The target is the UbiC transcription regulator-associated domain protein.

Target sequence: MISFDKINPTSEIQSALNLSTSDSVFKLVRLRYVDTAPIVEVTTYIPTKLVPDLNKIDFSQASLYDELRKRNLPVTHVTRKLEVKKASSTISKTLKIKENDPVFYFHSYGDTKKDQKIEYSIATYRGDLNSFIIDLNIN

Starting antibody Fv, with each chain numbered sequentially: VH: QVQLVQSGAEVKKPGASVKVSCKASGYTFFINLAHWVRQAPGQGLEWMGYILMNNGDTKYNEKFKGKATMTSDTSASTAYMELSSLRSDDTAVYYCARDDFFFPLGFAYWGQGTTVTVSS VL: DIVMTQSPSTLSASVGDRVTITCKASQSIGDELAWYQQKPGKAPKLLISDVGYLASGVPSRFSGSGSGTEFTLTISSLQPDDFATYFCQQLKKSPATFGQGTKLEIK

Computed backbone of the complex, before any changes:
Amino acid sequence: MISFDKINPTSEIQSALNLSTSDSVFKLVRLRYVDTAPIVEVTTYIPTKLVPDLNKIDFSQASLYDELRKRNLPVTHVTRKLEVKKASSTISKTLKIKENDPVFYFHSYGDTKKDQKIEYSIATYRGDLNSFIIDLNIN
Amino acid sequence: QVQLVQSGAEVKKPGASVKVSCKASGYTFFINLAHWVRQAPGQGLEWMGYILMNNGDTKYNEKFKGKATMTSDTSASTAYMELSSLRSDDTAVYYCARDDFFFPLGFAYWGQGTTVTVSS
Amino acid sequence: DIVMTQSPSTLSASVGDRVTITCKASQSIGDELAWYQQKPGKAPKLLISDVGYLASGVPSRFSGSGSGTEFTLTISSLQPDDFATYFCQQLKKSPATFGQGTKLEIK
Repeated sequence: MISFDKINPTSEIQSALNLSTSDSVFKLVRLRYVDTAPIVEVTTYIPTKLVPDLNKIDFSQASLYDELRKRNLPVTHVTRKLEVKKASSTISKTLKIKENDPVFYFHSYGDTKKDQKIEYSIATYRGDLNSFIIDLNIN
Repeated sequence: QVQLVQSGAEVKKPGASVKVSCKASGYTFFINLAHWVRQAPGQGLEWMGYILMNNGDTKYNEKFKGKATMTSDTSASTAYMELSSLRSDDTAVYYCARDDFFFPLGFAYWGQGTTVTVSS
Repeated sequence: DIVMTQSPSTLSASVGDRVTITCKASQSIGDELAWYQQKPGKAPKLLISDVGYLASGVPSRFSGSGSGTEFTLTISSLQPDDFATYFCQQLKKSPATFGQGTKLEIK
């Protein structure tokens, strides 16, 4: 885990989580490795009003998804949006790539089983470590 | 939708070698690593190593260093594993596996397995 | 190497039972643990990643819990399709070791 903070949501986060300017979110930033190579940085936003006690959890040792399930707020539906972007200065240092190198930028919109918005996340993957394969039957 | 398709079963004599292939087909988003996993008859799963397909970098479980050689053909989206100096205890099913690109991670995609039988 | 130790090695249970399988790591792996189901003659199937995240298409009767060095897989109400061998795997550090497996049998 890189960081865990409480912040005011931007308009993007408000829209993704159906929140207002008076709401707040927990912001969890994590970095995943394969062996010693960083492969993805994930920033996750969770509405504080739904899970006010999450700031007491040590996410270097605990699963976010297990903690949500324990609170009867499991993510049961996810919508994902893919974009390709250039690595910022910050992302390039985190992922050990050059600034402006290509990254895959995934938005994930997570709902509970009652169609309640519970999670918005942005996953930034190294472009050089990933591929997308399309193999279609035509006719 | 995503398939990892491995080459067919092989029967070999001791001392021979075998090369197993694993081709990705369908559409999905991969981390560009291919893992290899061994399962001897009636036994558990053993992670053998991975190959980073874009540049050929490998990481081997020390147990399989010198036995297994992993290579790739990035243009064909195919990973290969060659087993050398085969012995009867190399008889096993060999799987390729790949991580799901999305959070969370784990080996979401598995080949069907390639049975390698080493007998005299 | 991080050793993953599962218990029990074999578990007999009846349809409808609540079943718990444990996995212990020889050192902390945080939340970097996955669970797999394997039926005879088939490739393993990913059930759970990151301790508690159900993979796509996995029934909600499966759940995972734990942190650090101790982890559990729970099936809340056992179904006929659930009789299989289950493996945990740590993904924290190479080699990405598996537990020895737990065979779940009909009682």

All structures and effects on binding described here come from computational prediction, not from experiment.

## Round 1: heavy F102W, light A96Y

The binder receives heavy F102W and light A96Y, and predicted binding improves. In CDR-H3, the larger ring keeps the phenylalanine's contacts with target R80 and F106 and also reaches S108 and A123. In CDR-L3, tyrosine hydrogen-bonds to the backbone of target D35, where alanine had no stable partner. That aspartate also trades a salt bridge with heavy K59 for a hydrogen bond with heavy Y50. Either mutation may supply the gain, and both are carried forward.

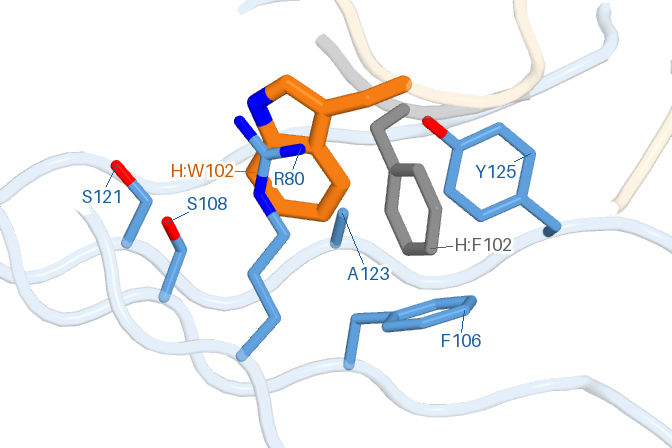
Heavy F102W near target R80, F106, S108 and A123, with the old side chain gray, the new one orange and target residues blue. The close-ups each come from a single predicted structure, whose polar contacts are dashed; the text follows the consensus of the predictions, so the two can differ.

## Round 2: heavy I31N, light G52K

With heavy I31N and light G52K, the predicted hold is far looser, and no reliable pose emerges. Heavy I31 originally grazes target I39, L129 and N130, while light G52 lies just beside target S63, Y65 and D66. Lysine may be too long for that space, but the two effects cannot be separated. Neither mutation is kept.

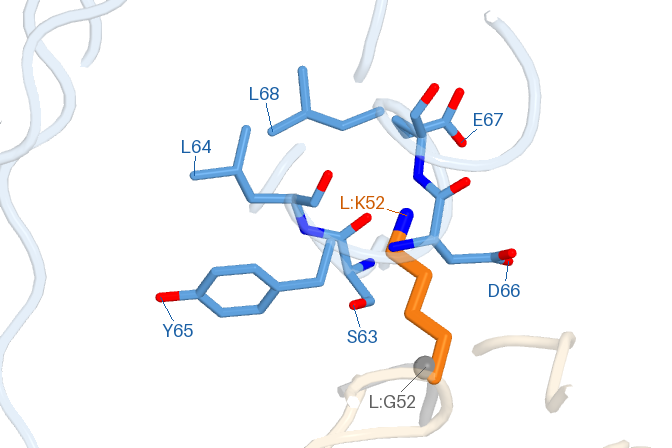
Light G52K, laid onto the earlier design's pose, near target S63, Y65 and D66.

## Round 3: light V51A

Relative to the best design so far, light V51A weakens the modelled association. This CDR-L2 valine rests against target S63, whereas alanine makes no lasting contact, probably because it is too short. Valine stays.

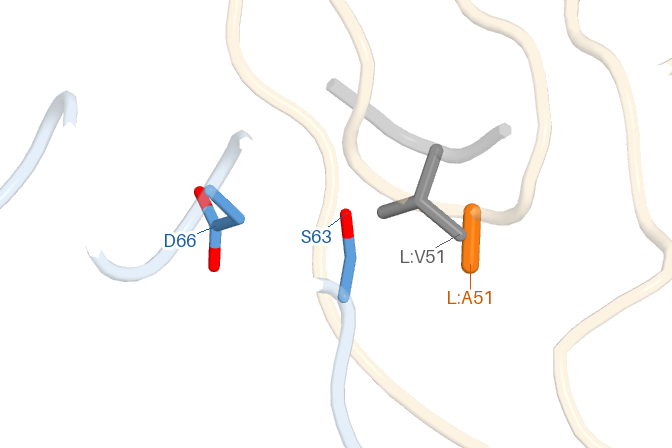
Light V51A beside target S63 and D66.

## Round 4: light Y53L, light S94F

The variant with light Y53L and S94F comes out behind in predicted affinity. Leucine still meets target Y65, as tyrosine did. In CDR-L3, phenylalanine replaces serine's hydrogen bonds to target D35 with simple packing, and heavy Y50 loses its bond to that residue, although the heavy K59 salt bridge returns. A nonpolar ring plausibly suits aspartate less well than a hydroxyl, but leucine may share the cost. Both are dropped.

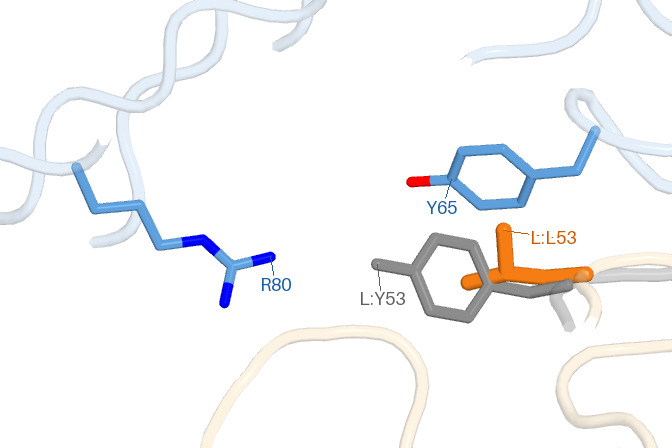
Light Y53L near target Y65 and R80.

## Round 5: light G30L, light G52S

The binder receives light G30L and G52S, and predicted binding is impaired. Leucine, like glycine, only brushes target S60 and Q61. Serine gains packing against target D66 and a backbone hydrogen bond to R69, but light D31 loses a salt bridge to target R32. Losses elsewhere may outweigh the local gains, and both glycines stay.

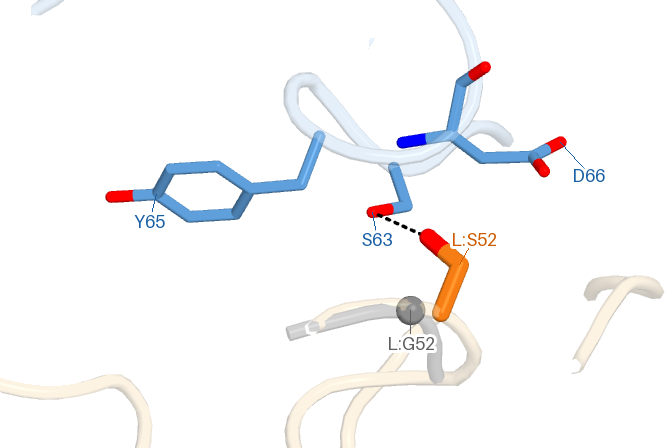
Light G52S beside target S63, Y65 and D66.

## Round 6: light Y53W

With light Y53W, the computed hold is looser. Tryptophan retains the contact with target Y65 and adds V75 and V78, so the contacts do not explain the decline. Touching more residues does not guarantee a better design, and tyrosine remains.

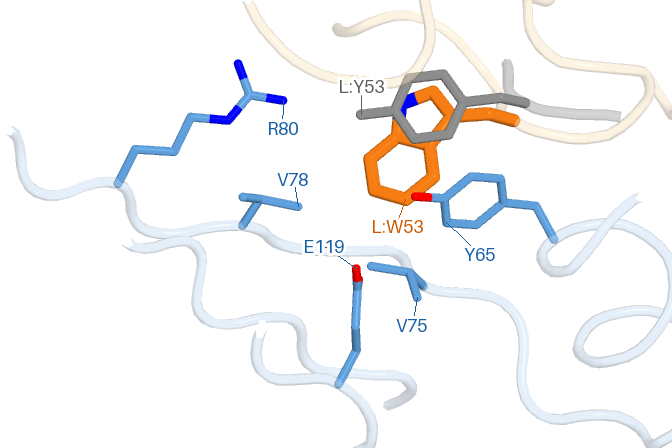
Light Y53W near target Y65, V75 and V78.

## Round 7: heavy G26Y, heavy N32P

Relative to the best design so far, heavy G26Y with N32P weakens the predicted association. CDR-H1 pairs backbone to backbone with the target's L129 to D135 segment. Here the bonds from heavy position 26 to target D135, heavy F30 to target S131, and heavy position 32 to target L129 disappear. Proline lacks an amide hydrogen and tyrosine lacks glycine's flexibility, so either could disturb the pairing. Both are discarded.

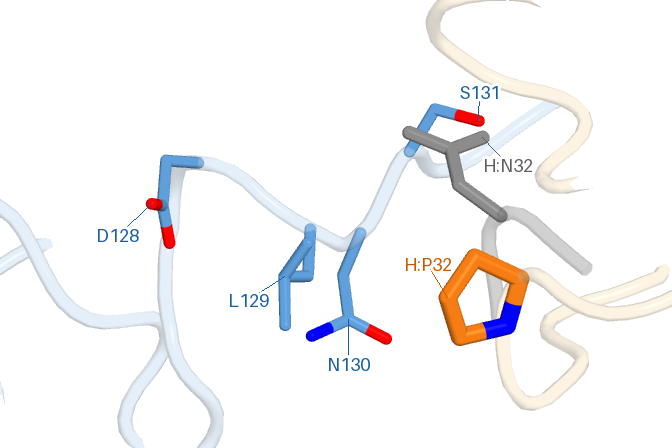
Heavy N32P beside target L129, N130 and S131.

## Round 8: heavy F29R, heavy F30T

The variant with heavy F29R and F30T falls far behind in predicted affinity and cannot be placed with confidence. Heavy F29 had nestled against target F104, F106 and F132, and heavy F30 against target I133. Charged or polar replacements probably match these hydrophobic surfaces poorly, though their separate costs are unknown. Neither is kept.

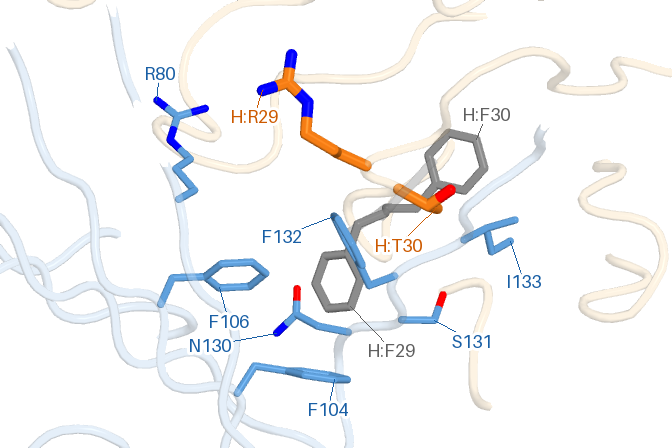
Heavy F29R and F30T near target F104, F106, F132 and I133.

## Round 9: heavy I31S

The binder receives heavy I31S, with essentially no net effect on predicted binding. Both side chains only skim target L129 and N130, suggesting that this position contributes little. With no clear gain, isoleucine stays.

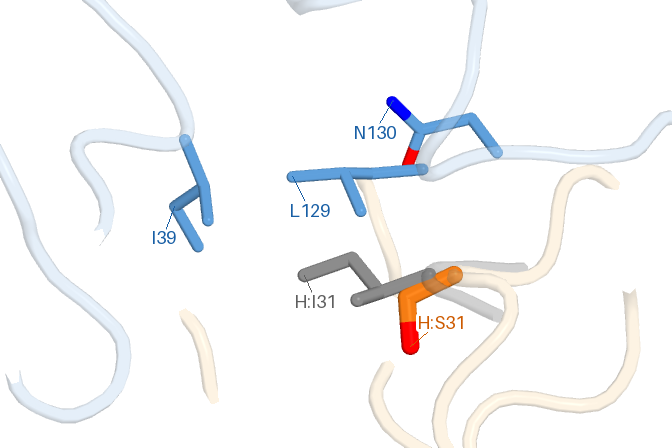
Heavy I31S near target I39, L129 and N130.

## Round 10: heavy N32T

With heavy N32T, the modelled hold is looser. Asparagine pairs its backbone with target L129 and hydrogen-bonds to S131, whereas threonine bonds to target N130. Backbone bonds to target D135 and I133 also shift along CDR-H1 by one residue. The branched side chain may push the loop out of register, and it is not kept.

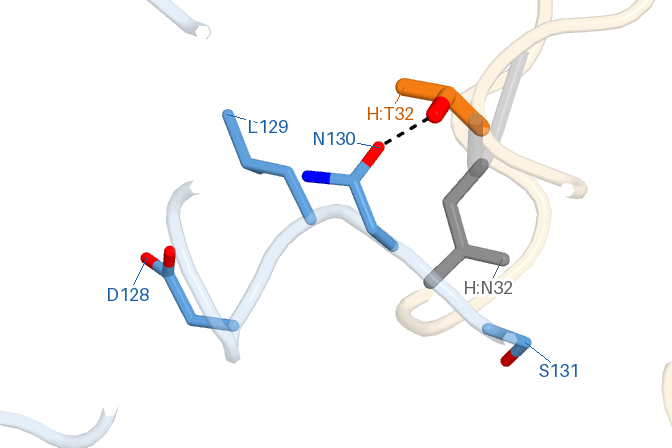
Heavy N32T beside target L129, N130 and S131.

## Round 11: heavy F30E

Relative to the best design so far, heavy F30E greatly weakens the predicted association, leaving no trustworthy pose. Phenylalanine covers target I133 while its backbone pairs with target S131. A carboxylate is a poor partner for isoleucine and may unsettle that pairing too. Phenylalanine is retained.

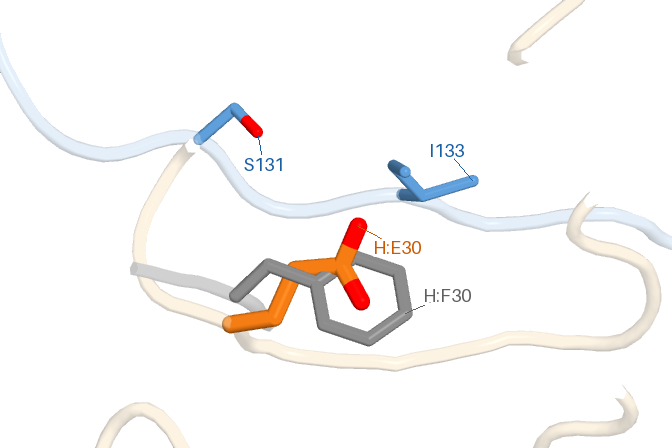
Heavy F30E beside target S131 and I133.

## Round 12: light E32W

The light E32W variant comes out behind in computed affinity. This CDR-L1 glutamate forms a salt bridge with target R32, while tryptophan merely lies against it. Light D31 gains a salt bridge to target R30, but apparently does not compensate. Glutamate stays.

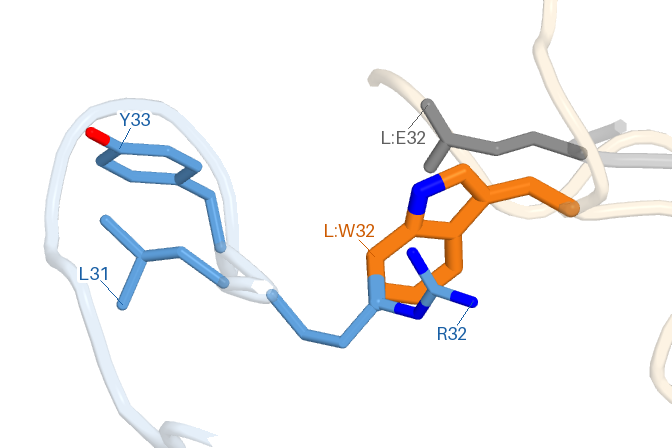
Light E32W near target L31, R32 and Y33.

## Round 13: heavy N32S

The binder receives heavy N32S, and predicted binding suffers. Serine finds hydrogen bonds to target N130 and the L129 backbone, but loses asparagine's backbone pairing with L129 and its bond to S131. Since threonine loses the same bonds, asparagine's geometry seems to matter beyond its polarity, and it is retained.

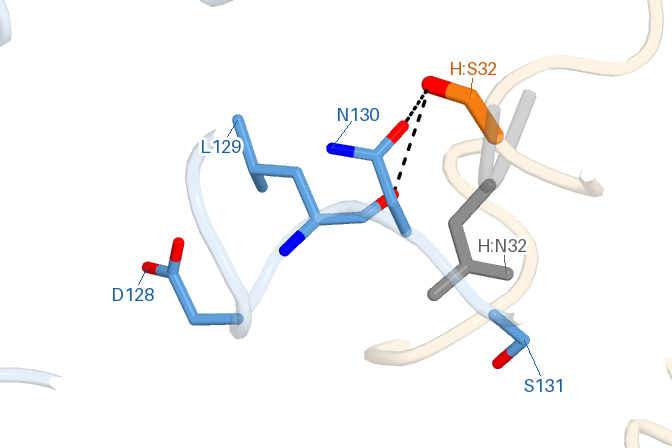
Heavy N32S beside target L129, N130 and S131.

## Round 14: heavy G26N, heavy N32Y

With heavy G26N and N32Y, the expected hold is far looser, and the pose is uncertain. The original residues fasten the ends of CDR-H1 to target D135 and L129, respectively. Tyrosine may crowd one end and the loss of glycine may strain the other. Both mutations are dropped.

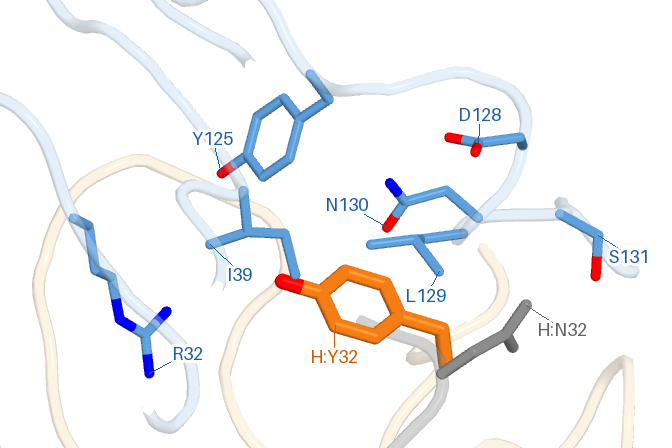
Heavy N32Y near target Y125, L129, N130 and S131.

## Round 15: heavy P104W, light Y53W

Relative to the best design so far, heavy P104W with light Y53W weakens the modelled association. In CDR-H3, tryptophan exchanges proline's contact with target Y65 for one with V42. Light W53 keeps target Y65 and adds V75. Because light Y53W is unfavorable alone, the effect of heavy P104W remains unclear. Neither is kept.

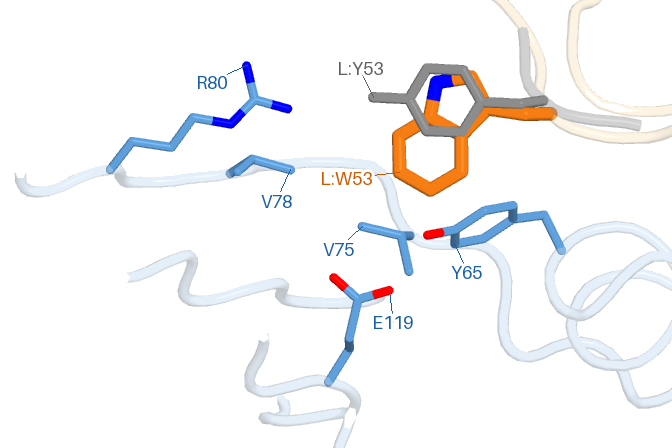
Light Y53W near target Y65, V75 and V78.

## Round 16: heavy L52W

The heavy L52W variant comes out ahead in predicted affinity. This CDR-H2 leucine scarcely reaches target L129, whereas tryptophan settles against V34, I39 and L129. Its broad ring probably covers an underused hydrophobic patch. The mutation is carried forward.

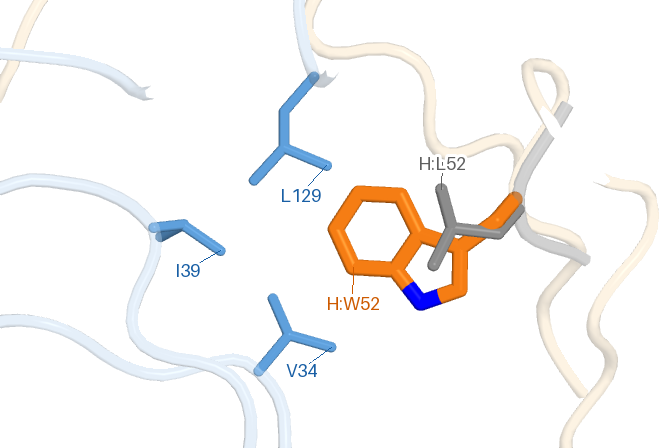
Heavy L52W beside target V34, I39 and L129.

## Round 17: heavy F29A, light G52A

The binder receives heavy F29A and light G52A, and predicted binding is enhanced. Heavy A29 keeps the contact with target F132 but gives up L82, while heavy F101 now also reaches F132. Light A52 fits against target Y65 and D66, which glycine only approached. The added methyl may fill a small gap, and removing the ring may let CDR-H3 settle, but neither effect is isolated. Both are kept.

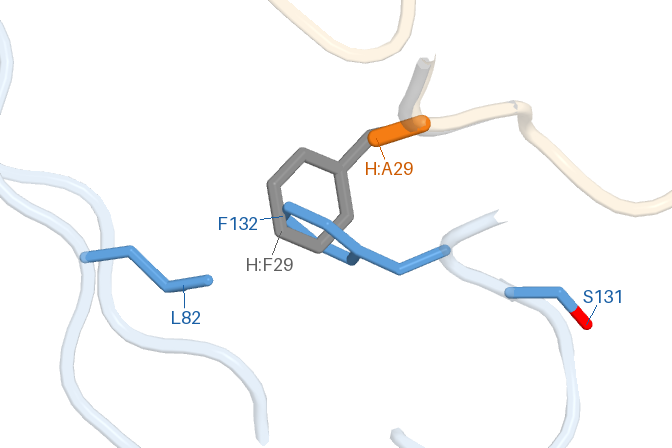
Heavy F29A near target L82, S131 and F132.

## The resulting design

The best design overall carries heavy F29A, L52W and F102W with light G52A and A96Y, and its predicted binding is far better than the starting design's.

Final sequence: VH: QVQLVQSGAEVKKPGASVKVSCKASGYTAFINLAHWVRQAPGQGLEWMGYIWMNNGDTKYNEKFKGKATMTSDTSASTAYMELSSLRSDDTAVYYCARDDFWFPLGFAYWGQGTTVTVSS VL: DIVMTQSPSTLSASVGDRVTITCKASQSIGDELAWYQQKPGKAPKLLISDVAYLASGVPSRFSGSGSGTEFTLTISSLQPDDFATYFCQQLKKSPYTFGQGTKLEIK

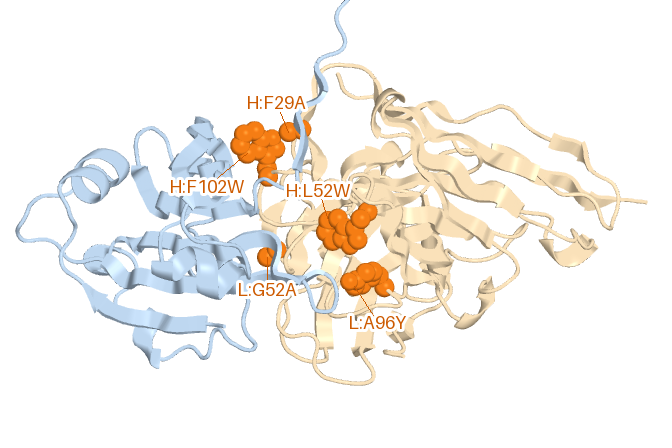
The final complex, with the target pale blue, the binder pale orange and side chains that differ from the start as orange spheres.

The predictions favor a CDR-H1 that pairs with the target backbone from L129 to D135, retaining heavy G26, a hydrophobic ring at heavy F30 and asparagine at heavy position 32. Large aromatics suit the neighboring surfaces, with heavy W52 on target V34, I39 and L129, and heavy F101, W102 and F103 across the face bearing target F106, R80 and Y65.

On the light chain, they favor acidic residues, notably E32, around target R32, and the hydrogen bonds of S94 and Y96 at target D35. Light V51, a small A52 and Y53 suit the target surface from S63 to D66.

They argue against charge at heavy position 30, replacing heavy N32, shortening light V51 and giving up the light E32 salt bridge. Added bulk is favored where it covers an open hydrophobic patch, but tryptophan is best avoided at light positions 32 and 53.